# Designing a minibinder for a putative pterin-4-alpha-carbinolamine dehydratase

The target is a putative pterin-4-alpha-carbinolamine dehydratase from Azoarcus sp.

Target sequence: MLNELSTRKCTPCQGGMPALDRSEAERYLSQAPGWSLADNGSRIERHYSFRDYRSALRFVVDLSQLAEDEGHHPDISFGWGHATVSWQTKKIKGLHENDFIMAAKTDQIAGDGNGSA

Starting binder: GLFSSHPHVVNVEIVERGRTLDTRIRSYGSLREIVEDIVPFVERLWRELGAFDLEVRLRFENQ

Backbone model:
């Protein structure tokens, strides 16, 4: 299921669109295990652990490239052996399908960083 | 080039044990430049201070 979202491309979001409601967001979340709703359902976030500093940094670098390629950017917090990623569509101050597409792609980057070099 | 004109505005925070030291770095031409600029600084802090509880927060503004 995550592979299906992760193969999709982000689409432009216009600022007048309503954000996903909680029921819709929870439906997407069932396809993105490990992600949680935050800030009254206006964003999603996930914590990742890594063995060391370089693994966390590599993840952040790869995620930054993905964000540039898709034109949609996360908020990131990282340190020695960990990173937290948050997705939101800031134009609507809430969640859009793009946020879940990016969450799925983020998970693939984290899995690739664990398994390949 | 000249026609790709919107820099990424990124708020960068350095946080120690829940307290923001608040080093703001603005405007880069690409996200890769942000990471490459931050990496040596963070590595130096960890090496010199031994502070593995330091955290870097990146918050992207609208584009």
């Amino acid at each position: 299921m995550l592979n299906e979202l992760s193969t999709r491309k982000c689409t432009p979001c216009q600022g007048g669109m309503p954000a996903l409601d909680r029921s819709e967001a929870e439906r997407y979340l069932s396809q993105a295990p490990g992600w949680s709703l935050a800030d009254n359902g206006s964003r999603i976030e996930r914590h990742y652990s890594f063995r060391d500093y370089r693994s966390a940094l590599r993840f952040v670098v790869d995620l930054s490239q993905l964000a540039e390629d898709e034109g949609h950017h996360p908020d990131i917090s990282f340190g020695w052996g960990h990173a937290t990623v948050s997705w939101q569509t800031k134009k609507i101050k809430g969640l859009h399908e793009n946020d879940f597409i990016m969450a799925a792609k983020t998970d693939q980057i984290a899995g690739d960083g664990n398994g390949s070099a | 080039g000249l026609f790709s004109s919107h820099p990424h505005v990124v708020n960068v925070e350095i946080v120690e044990r829940g307290r923001t030291l608040d080093t703001r770095i603005r405007s880069y031409g690409s996200l890769r430049e942000i990471v490459e600029d931050i990496v040596p600084f963070v590595e130096r802090l960890w090496r010199e201070l031994g502070a593995f509880d330091l955290e870097v927060r990146l918050r992207f503004e609208n584009q």

Every structure and outcome here is a computed prediction, and none has been measured.

## 1. E55P

Glu55, on the binder's third strand, hydrogen-bonds to target Ser77 and touches His82. Is the design a worse binder after E55P?

Yes, it is predicted to bind far worse and has no reliable pose, so the starting design remains the incumbent. Proline restricts the backbone and probably distorts the strand where binder Val56 pairs with target Phe78.

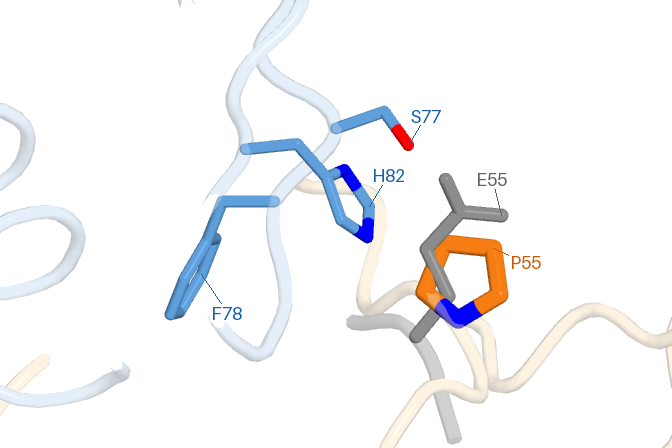
E55P, with the old side chain gray, the new one orange, and target Ser77, Phe78 and His82 blue. Throughout, dashed lines are the polar contacts of just the one model drawn; the text goes by what most predictions agree on, which may be fewer bonds.

## 2. L58E

On the same strand, Leu58 makes a backbone hydrogen bond with target Ile76. Is L58E good or bad for binding?

Very bad, by prediction, and the incumbent stays. The binder cannot be placed with confidence, likely because burying a charge beside target Ile76 and Phe78 is costly.

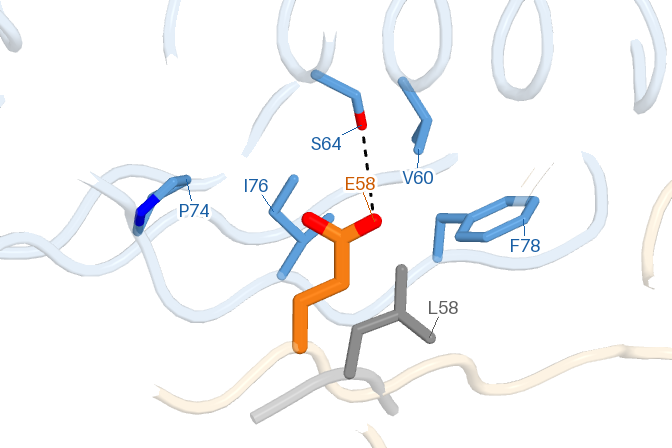
L58E with target Val60, Ile76 and Phe78.

## 3. L31F/W46H

In the binder's helix, Leu31 touches target Ser64 and Glu68, while Trp46 meets target Tyr53, Gly79 and Trp80. Would you expect L31F/W46H to destabilise the complex?

No, predicted stability is about the same, and neither mutation is kept. Phe31 additionally reaches target His73, Pro74 and Ile76, while the smaller His46 loses Gly79. A gain may offset a loss, or both mutations may be neutral.

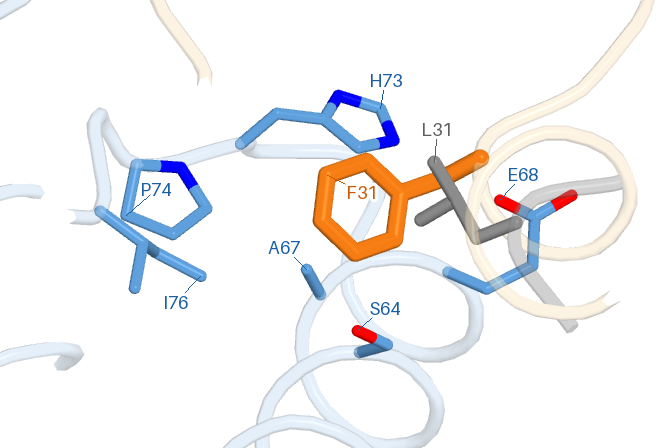
L31F with target Ser64, Glu68, His73, Pro74 and Ile76.

## 4. E43A/L58A

Glu43, in the binder's helix, hydrogen-bonds to target Tyr53, and binder Leu58 pairs with target Ile76. Does E43A/L58A help or hurt?

It hurts predicted binding and is dropped. The pose becomes uncertain. The alanines remove both a polar group and hydrophobic bulk, and either loss could be responsible.

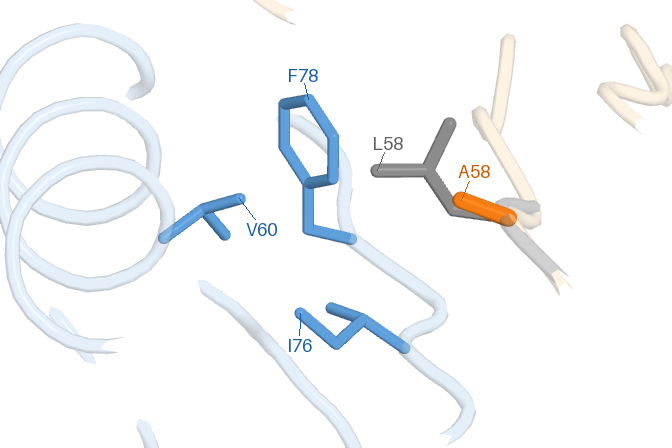
L58A with target Val60, Ile76 and Phe78.

## 5. E43Q/R59F

Binder Glu43 hydrogen-bonds to target Tyr53, and Arg59, on the third strand, rests against target Asp75. Is E43Q/R59F tolerated without loss of affinity?

Yes, predicted affinity is about unchanged, and the incumbent stays. Both new residues touch the same partners, although Gln43 lacks the hydrogen bond. Neither original charge appears essential here.

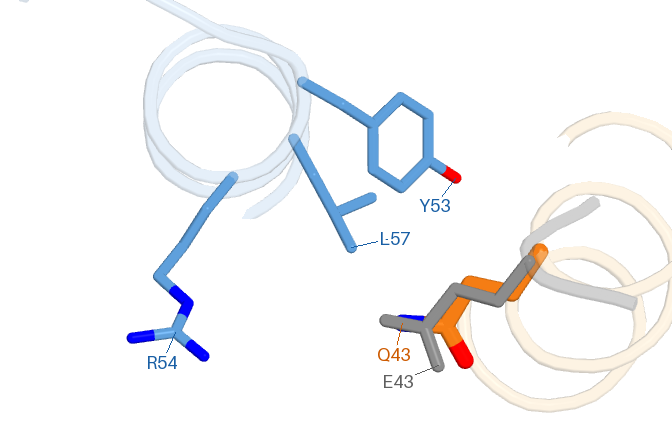
E43Q with target Tyr53, Arg54 and Leu57.

## 6. I14M

Ile14, on the binder's first strand, has no lasting contact with the target. What is the consequence of I14M for binding?

Predicted binding is enhanced, and this variant becomes the incumbent. Met14 also stays off the target, but binder Arg32 and Val35 gain packing against target Ser64, and Arg32 against Gln65. Binder Glu55 loses its hydrogen bond to Ser77, and binder Gln63 its packing with His73. Methionine may shift how the helix sits on the binder's sheet.

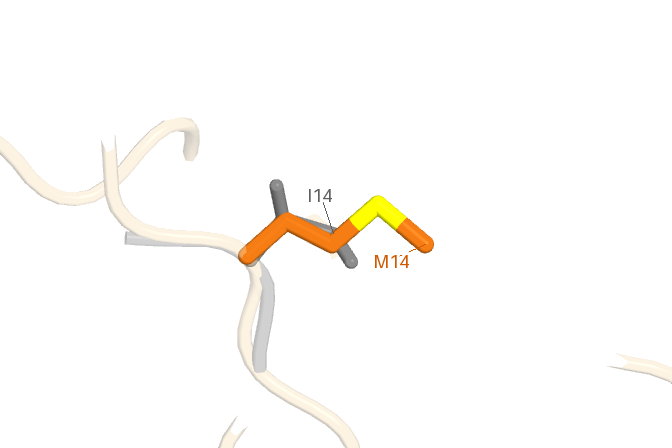
I14M, with no target residue near enough to draw.

## 7. V35L

Val35, in the binder's helix, sits against target Val60, Val61 and Ser64. Does the design bind worse than the incumbent after V35L?

Yes, modelled binding is worse, so valine stays. Leu35 trades target Ser64 for Phe78, while binder Leu31 loses target His73 and Pro74. The longer side chain may nudge the start of the helix out of place.

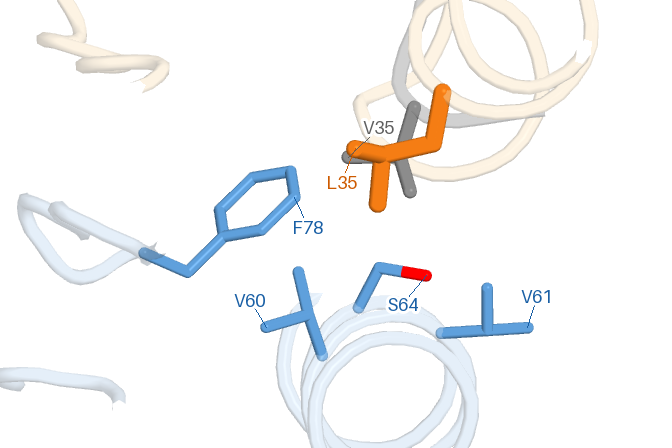
V35L with target Val60, Val61, Ser64 and Phe78.

## 8. R32L

Arg32, early in the binder's helix, touches target Ser64 and hydrogen-bonds to Gln65. Is R32L good or bad for binding?

Neither, as computed, and arginine is retained. Leu32 touches both residues without the hydrogen bond, suggesting that packing is enough in this design.

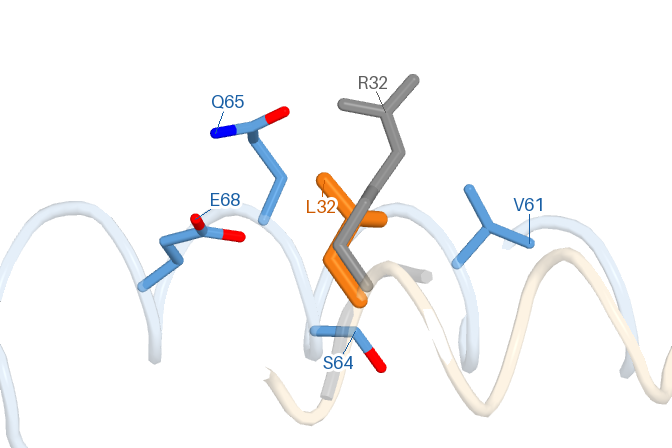
R32L with target Val61, Ser64, Gln65 and Glu68.

## 9. F52P/N62Q

In the binder's loops, Phe52 leans on target Trp80, while Asn62 has no regular partner. Would you expect F52P/N62Q to destabilise the complex?

Yes, the complex is predicted to be less stable, and the pair is dropped. Pro52 only grazes Trp80, Gln62 stays free, and binder Glu43 loses its hydrogen bond to target Tyr53. Lost aromatic packing is a plausible cause, though neither mutation is tested alone.

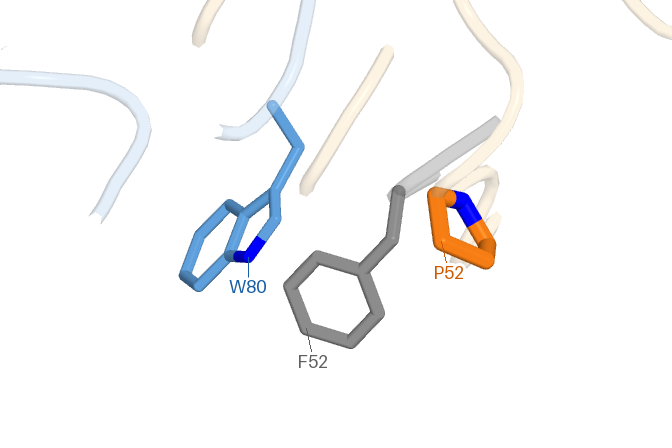
F52P with target Trp80.

## 10. G29R/P40R

Neither Gly29, in a binder loop, nor Pro40, in its helix, consistently touches the target. Does G29R/P40R help or hurt?

It helps predicted binding, and both mutations join I14M in the incumbent. Neither new arginine engages the target. However, binder Arg32 gains a salt bridge to target Asp62, and binder Glu36 and Val39 reach target Val61, while binder Leu31 leaves His73 and Pro74. Removing a mid-helix proline may regularise the helix, but either mutation could contribute.

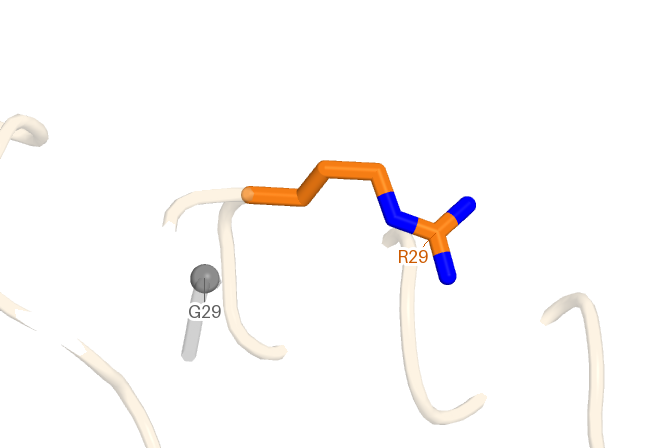
G29R, with the earlier binder laid onto the variant's pose and no target residue near enough to draw.

## 11. V56H

Val56, on the binder's third strand, meets target Phe78 through both packing and backbone hydrogen bonding. Is V56H tolerated without loss of affinity?

No, predicted affinity falls sharply, and valine stays. No dependable pose emerges. Valine favors strands and suits a nonpolar neighbour, whereas the larger, polar histidine probably fits poorly.

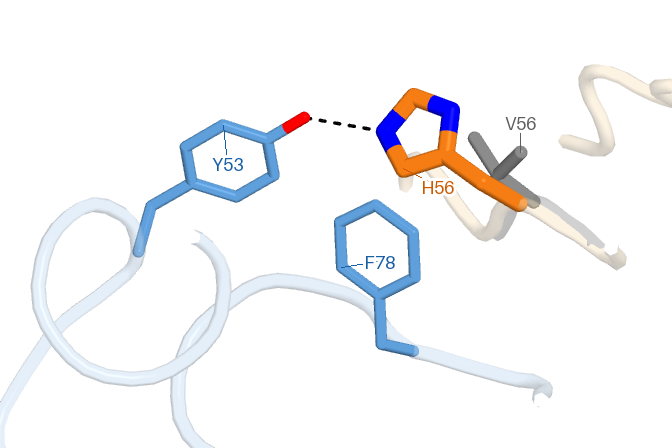
V56H with target Tyr53 and Phe78.

## 12. F60Y

Phe60, ending the binder's third strand, touches target Ser64, His73, Pro74 and Ile76. What does F60Y mean for binding?

Computed binding is essentially unaltered, so the incumbent stands. Tyr60 loses Ser64 and Ile76 but gains hydrogen bonds, involving backbone atoms, with target Asp75 and Lys90. These may compensate for the lost packing.

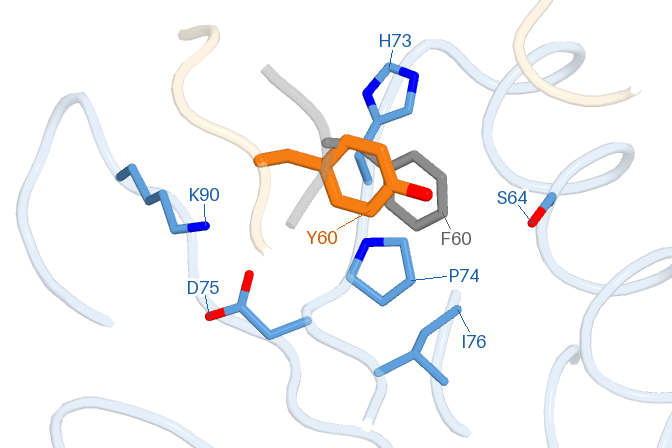
F60Y with target His73, Pro74, Asp75 and Lys90.

## 13. R59H/F60W

Binder Arg59 touches target Asp75, and binder Phe60 covers Ser64, His73, Pro74 and Ile76. Is the design a worse binder after R59H/F60W?

Yes, it is expected to bind worse and is discarded. His59 keeps Asp75, while Trp60 loses Ser64 and makes hydrogen bonds like those of Tyr60. Binder Arg32 loses target Val61, Gln65 and the Asp62 salt bridge. The bulky indole may displace the helix, though His59 could also matter.

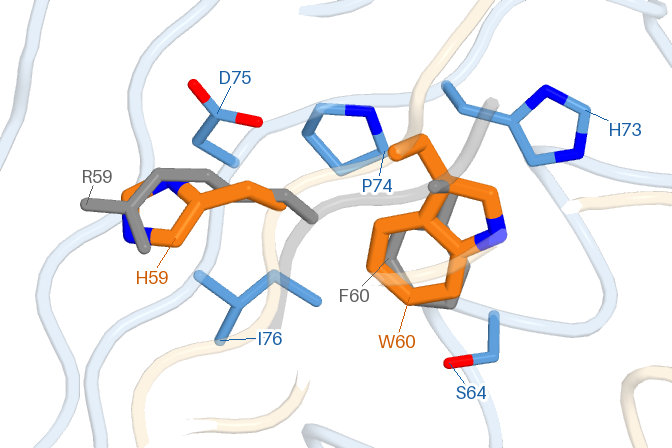
R59H/F60W with target Ser64, His73, Pro74, Asp75 and Ile76.

## 14. E55S

Binder Glu55 now only brushes target Ser77, Phe78, Gly79 and His82. Is E55S good or bad for binding?

It is predicted to be very bad, and glutamate stays. Ser55 keeps faint contact with Phe78 and Gly79, and the distant salt bridge from binder Arg32 to target Asp62 disappears. The local contacts do not explain so large a loss.

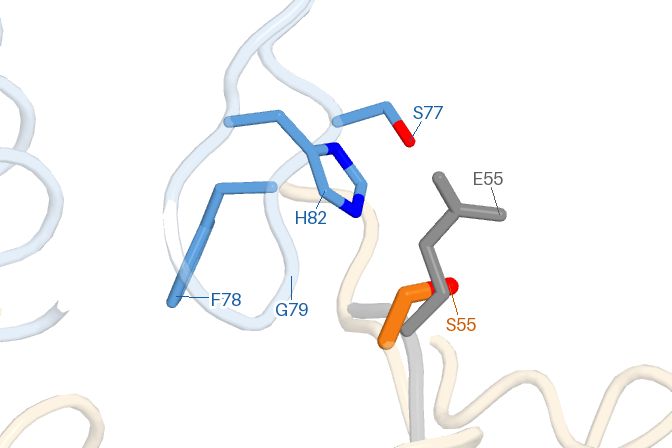
E55S with target Ser77, Phe78, Gly79 and His82.

## 15. T23I

Thr23, on the binder's second strand, has no persistent target contact. Would you expect T23I to destabilise the complex?

No, modelled stability stays about the same, and the incumbent is unchanged. Ile23 also lies outside the interface, which probably explains the tolerance. Binder Arg59 loses target Asp75 at no apparent cost.

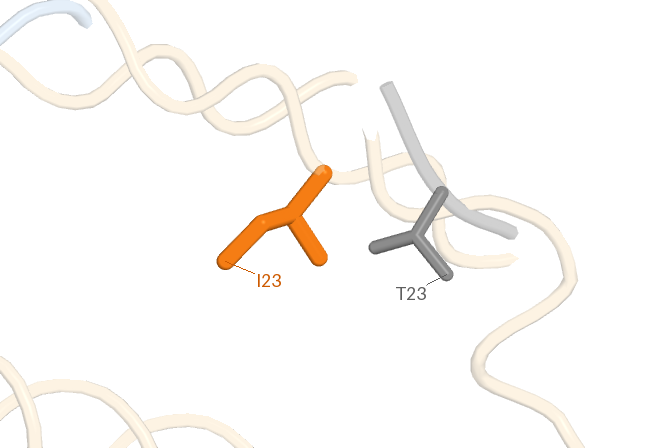
T23I, with the earlier binder laid onto the variant's pose and no target residue near enough to draw.

## 16. E55L/E61R

Binder Glu55 lightly touches target Ser77, Phe78, Gly79 and His82, while Glu61, in the binder's last loop, has no settled partner. Does E55L/E61R help or hurt?

It hurts predicted binding badly and is dropped. Leu55 rests on Phe78, Arg61 stays free, and binder Arg32 loses target Asp62 and Gln65. Given E55S, losing Glu55 is the likelier cause, although Arg61 may contribute.

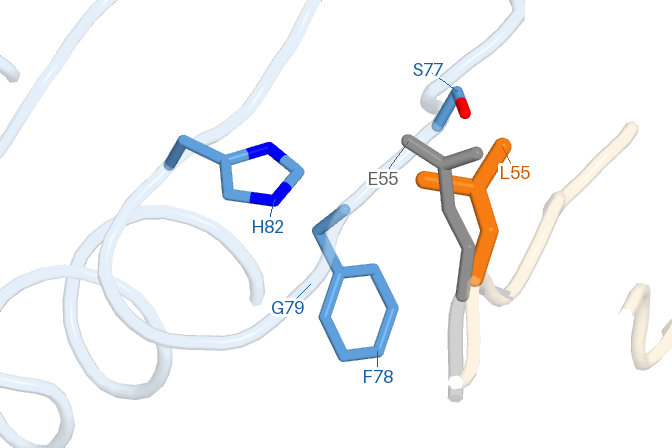
E55L with target Ser77, Phe78, Gly79 and His82.

## 17. E36A

Glu36, in the binder's helix, lies against target Val61. Is E36A tolerated without loss of affinity?

Yes, predicted affinity even improves greatly, and E36A joins the incumbent. Ala36 still touches Val61. Binder Asn62 gains a hydrogen bond to target His73, while binder Trp46 loses target Phe78. Alanine favors helices and probably also helps by removing a negative charge from beside the target's nonpolar Val61 and acidic Asp62.

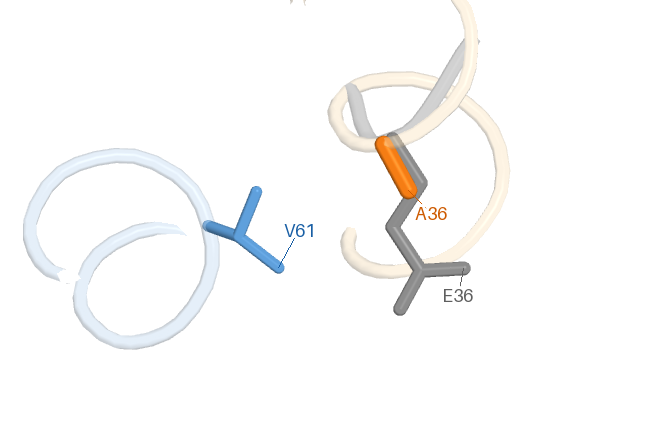
E36A with target Val61.

## 18. R32Y/L58A

Binder Arg32 touches target Val61 and Gln65 and forms a salt bridge with Asp62. Binder Leu58 pairs with target Ile76 and touches Phe78. What is the consequence of R32Y/L58A?

Predicted binding is greatly reduced, and the incumbent stays. There is no trustworthy pose. Tyrosine cannot form the salt bridge and alanine probably leaves a hydrophobic gap, but their effects cannot be separated.

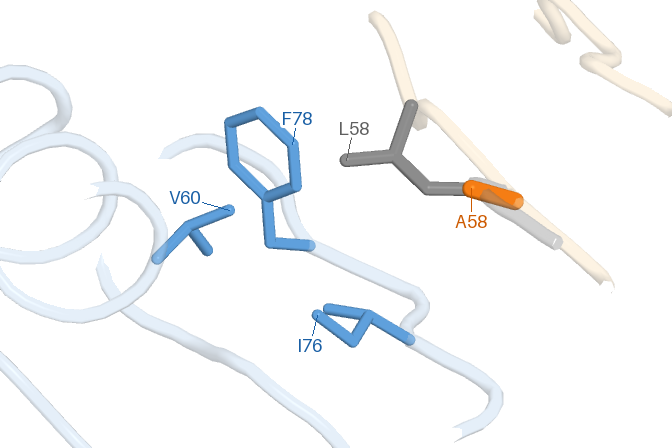
L58A with target Val60, Ile76 and Phe78.

## What does this target want from a binder?

The best design carries I14M/G29R/E36A/P40R. It is predicted to bind far better than the start, with a confidently modelled interface.

Final binder: GLFSSHPHVVNVEMVERGRTLDTRIRSYRSLREIVADIVRFVERLWRELGAFDLEVRLRFENQ

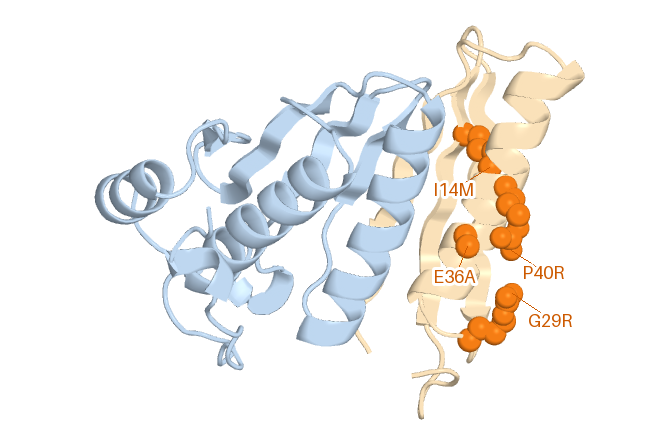
The final complex, with the target pale blue, the binder pale orange and the mutated side chains as orange spheres.

The predictions favor a binder strand that pairs with target Ile76 and Phe78 and carries nonpolar Val56 and Leu58. They also favor Glu55, for reasons its contacts leave unclear. Aromatic binder residues flank this pairing: Phe52 against target Trp80, and phenylalanine or tyrosine at 60 against target His73 and Pro74.

On the binder's helix, they favor compact nonpolar residues (Val35, Ala36 and Val39) over the target patch of Leu57, Val60 and Val61. Binder Arg32 bridges to target Asp62, although leucine does as well before that bridge appears. Binder Leu31 meets target Ser64 and Glu68, and binder Glu43 and Trp46 cover target Tyr53, with some apparent latitude at all three positions. Away from the interface, Met14 and the Arg29/Arg40 pair are favored.

In the binder, the predictions argue against replacing Glu55, or placing histidine at 56, glutamate at 36 or 58, or leucine at 35. Alanine at 58, proline at 52 and tryptophan at 60 also look unfavorable, though each is seen only alongside another mutation.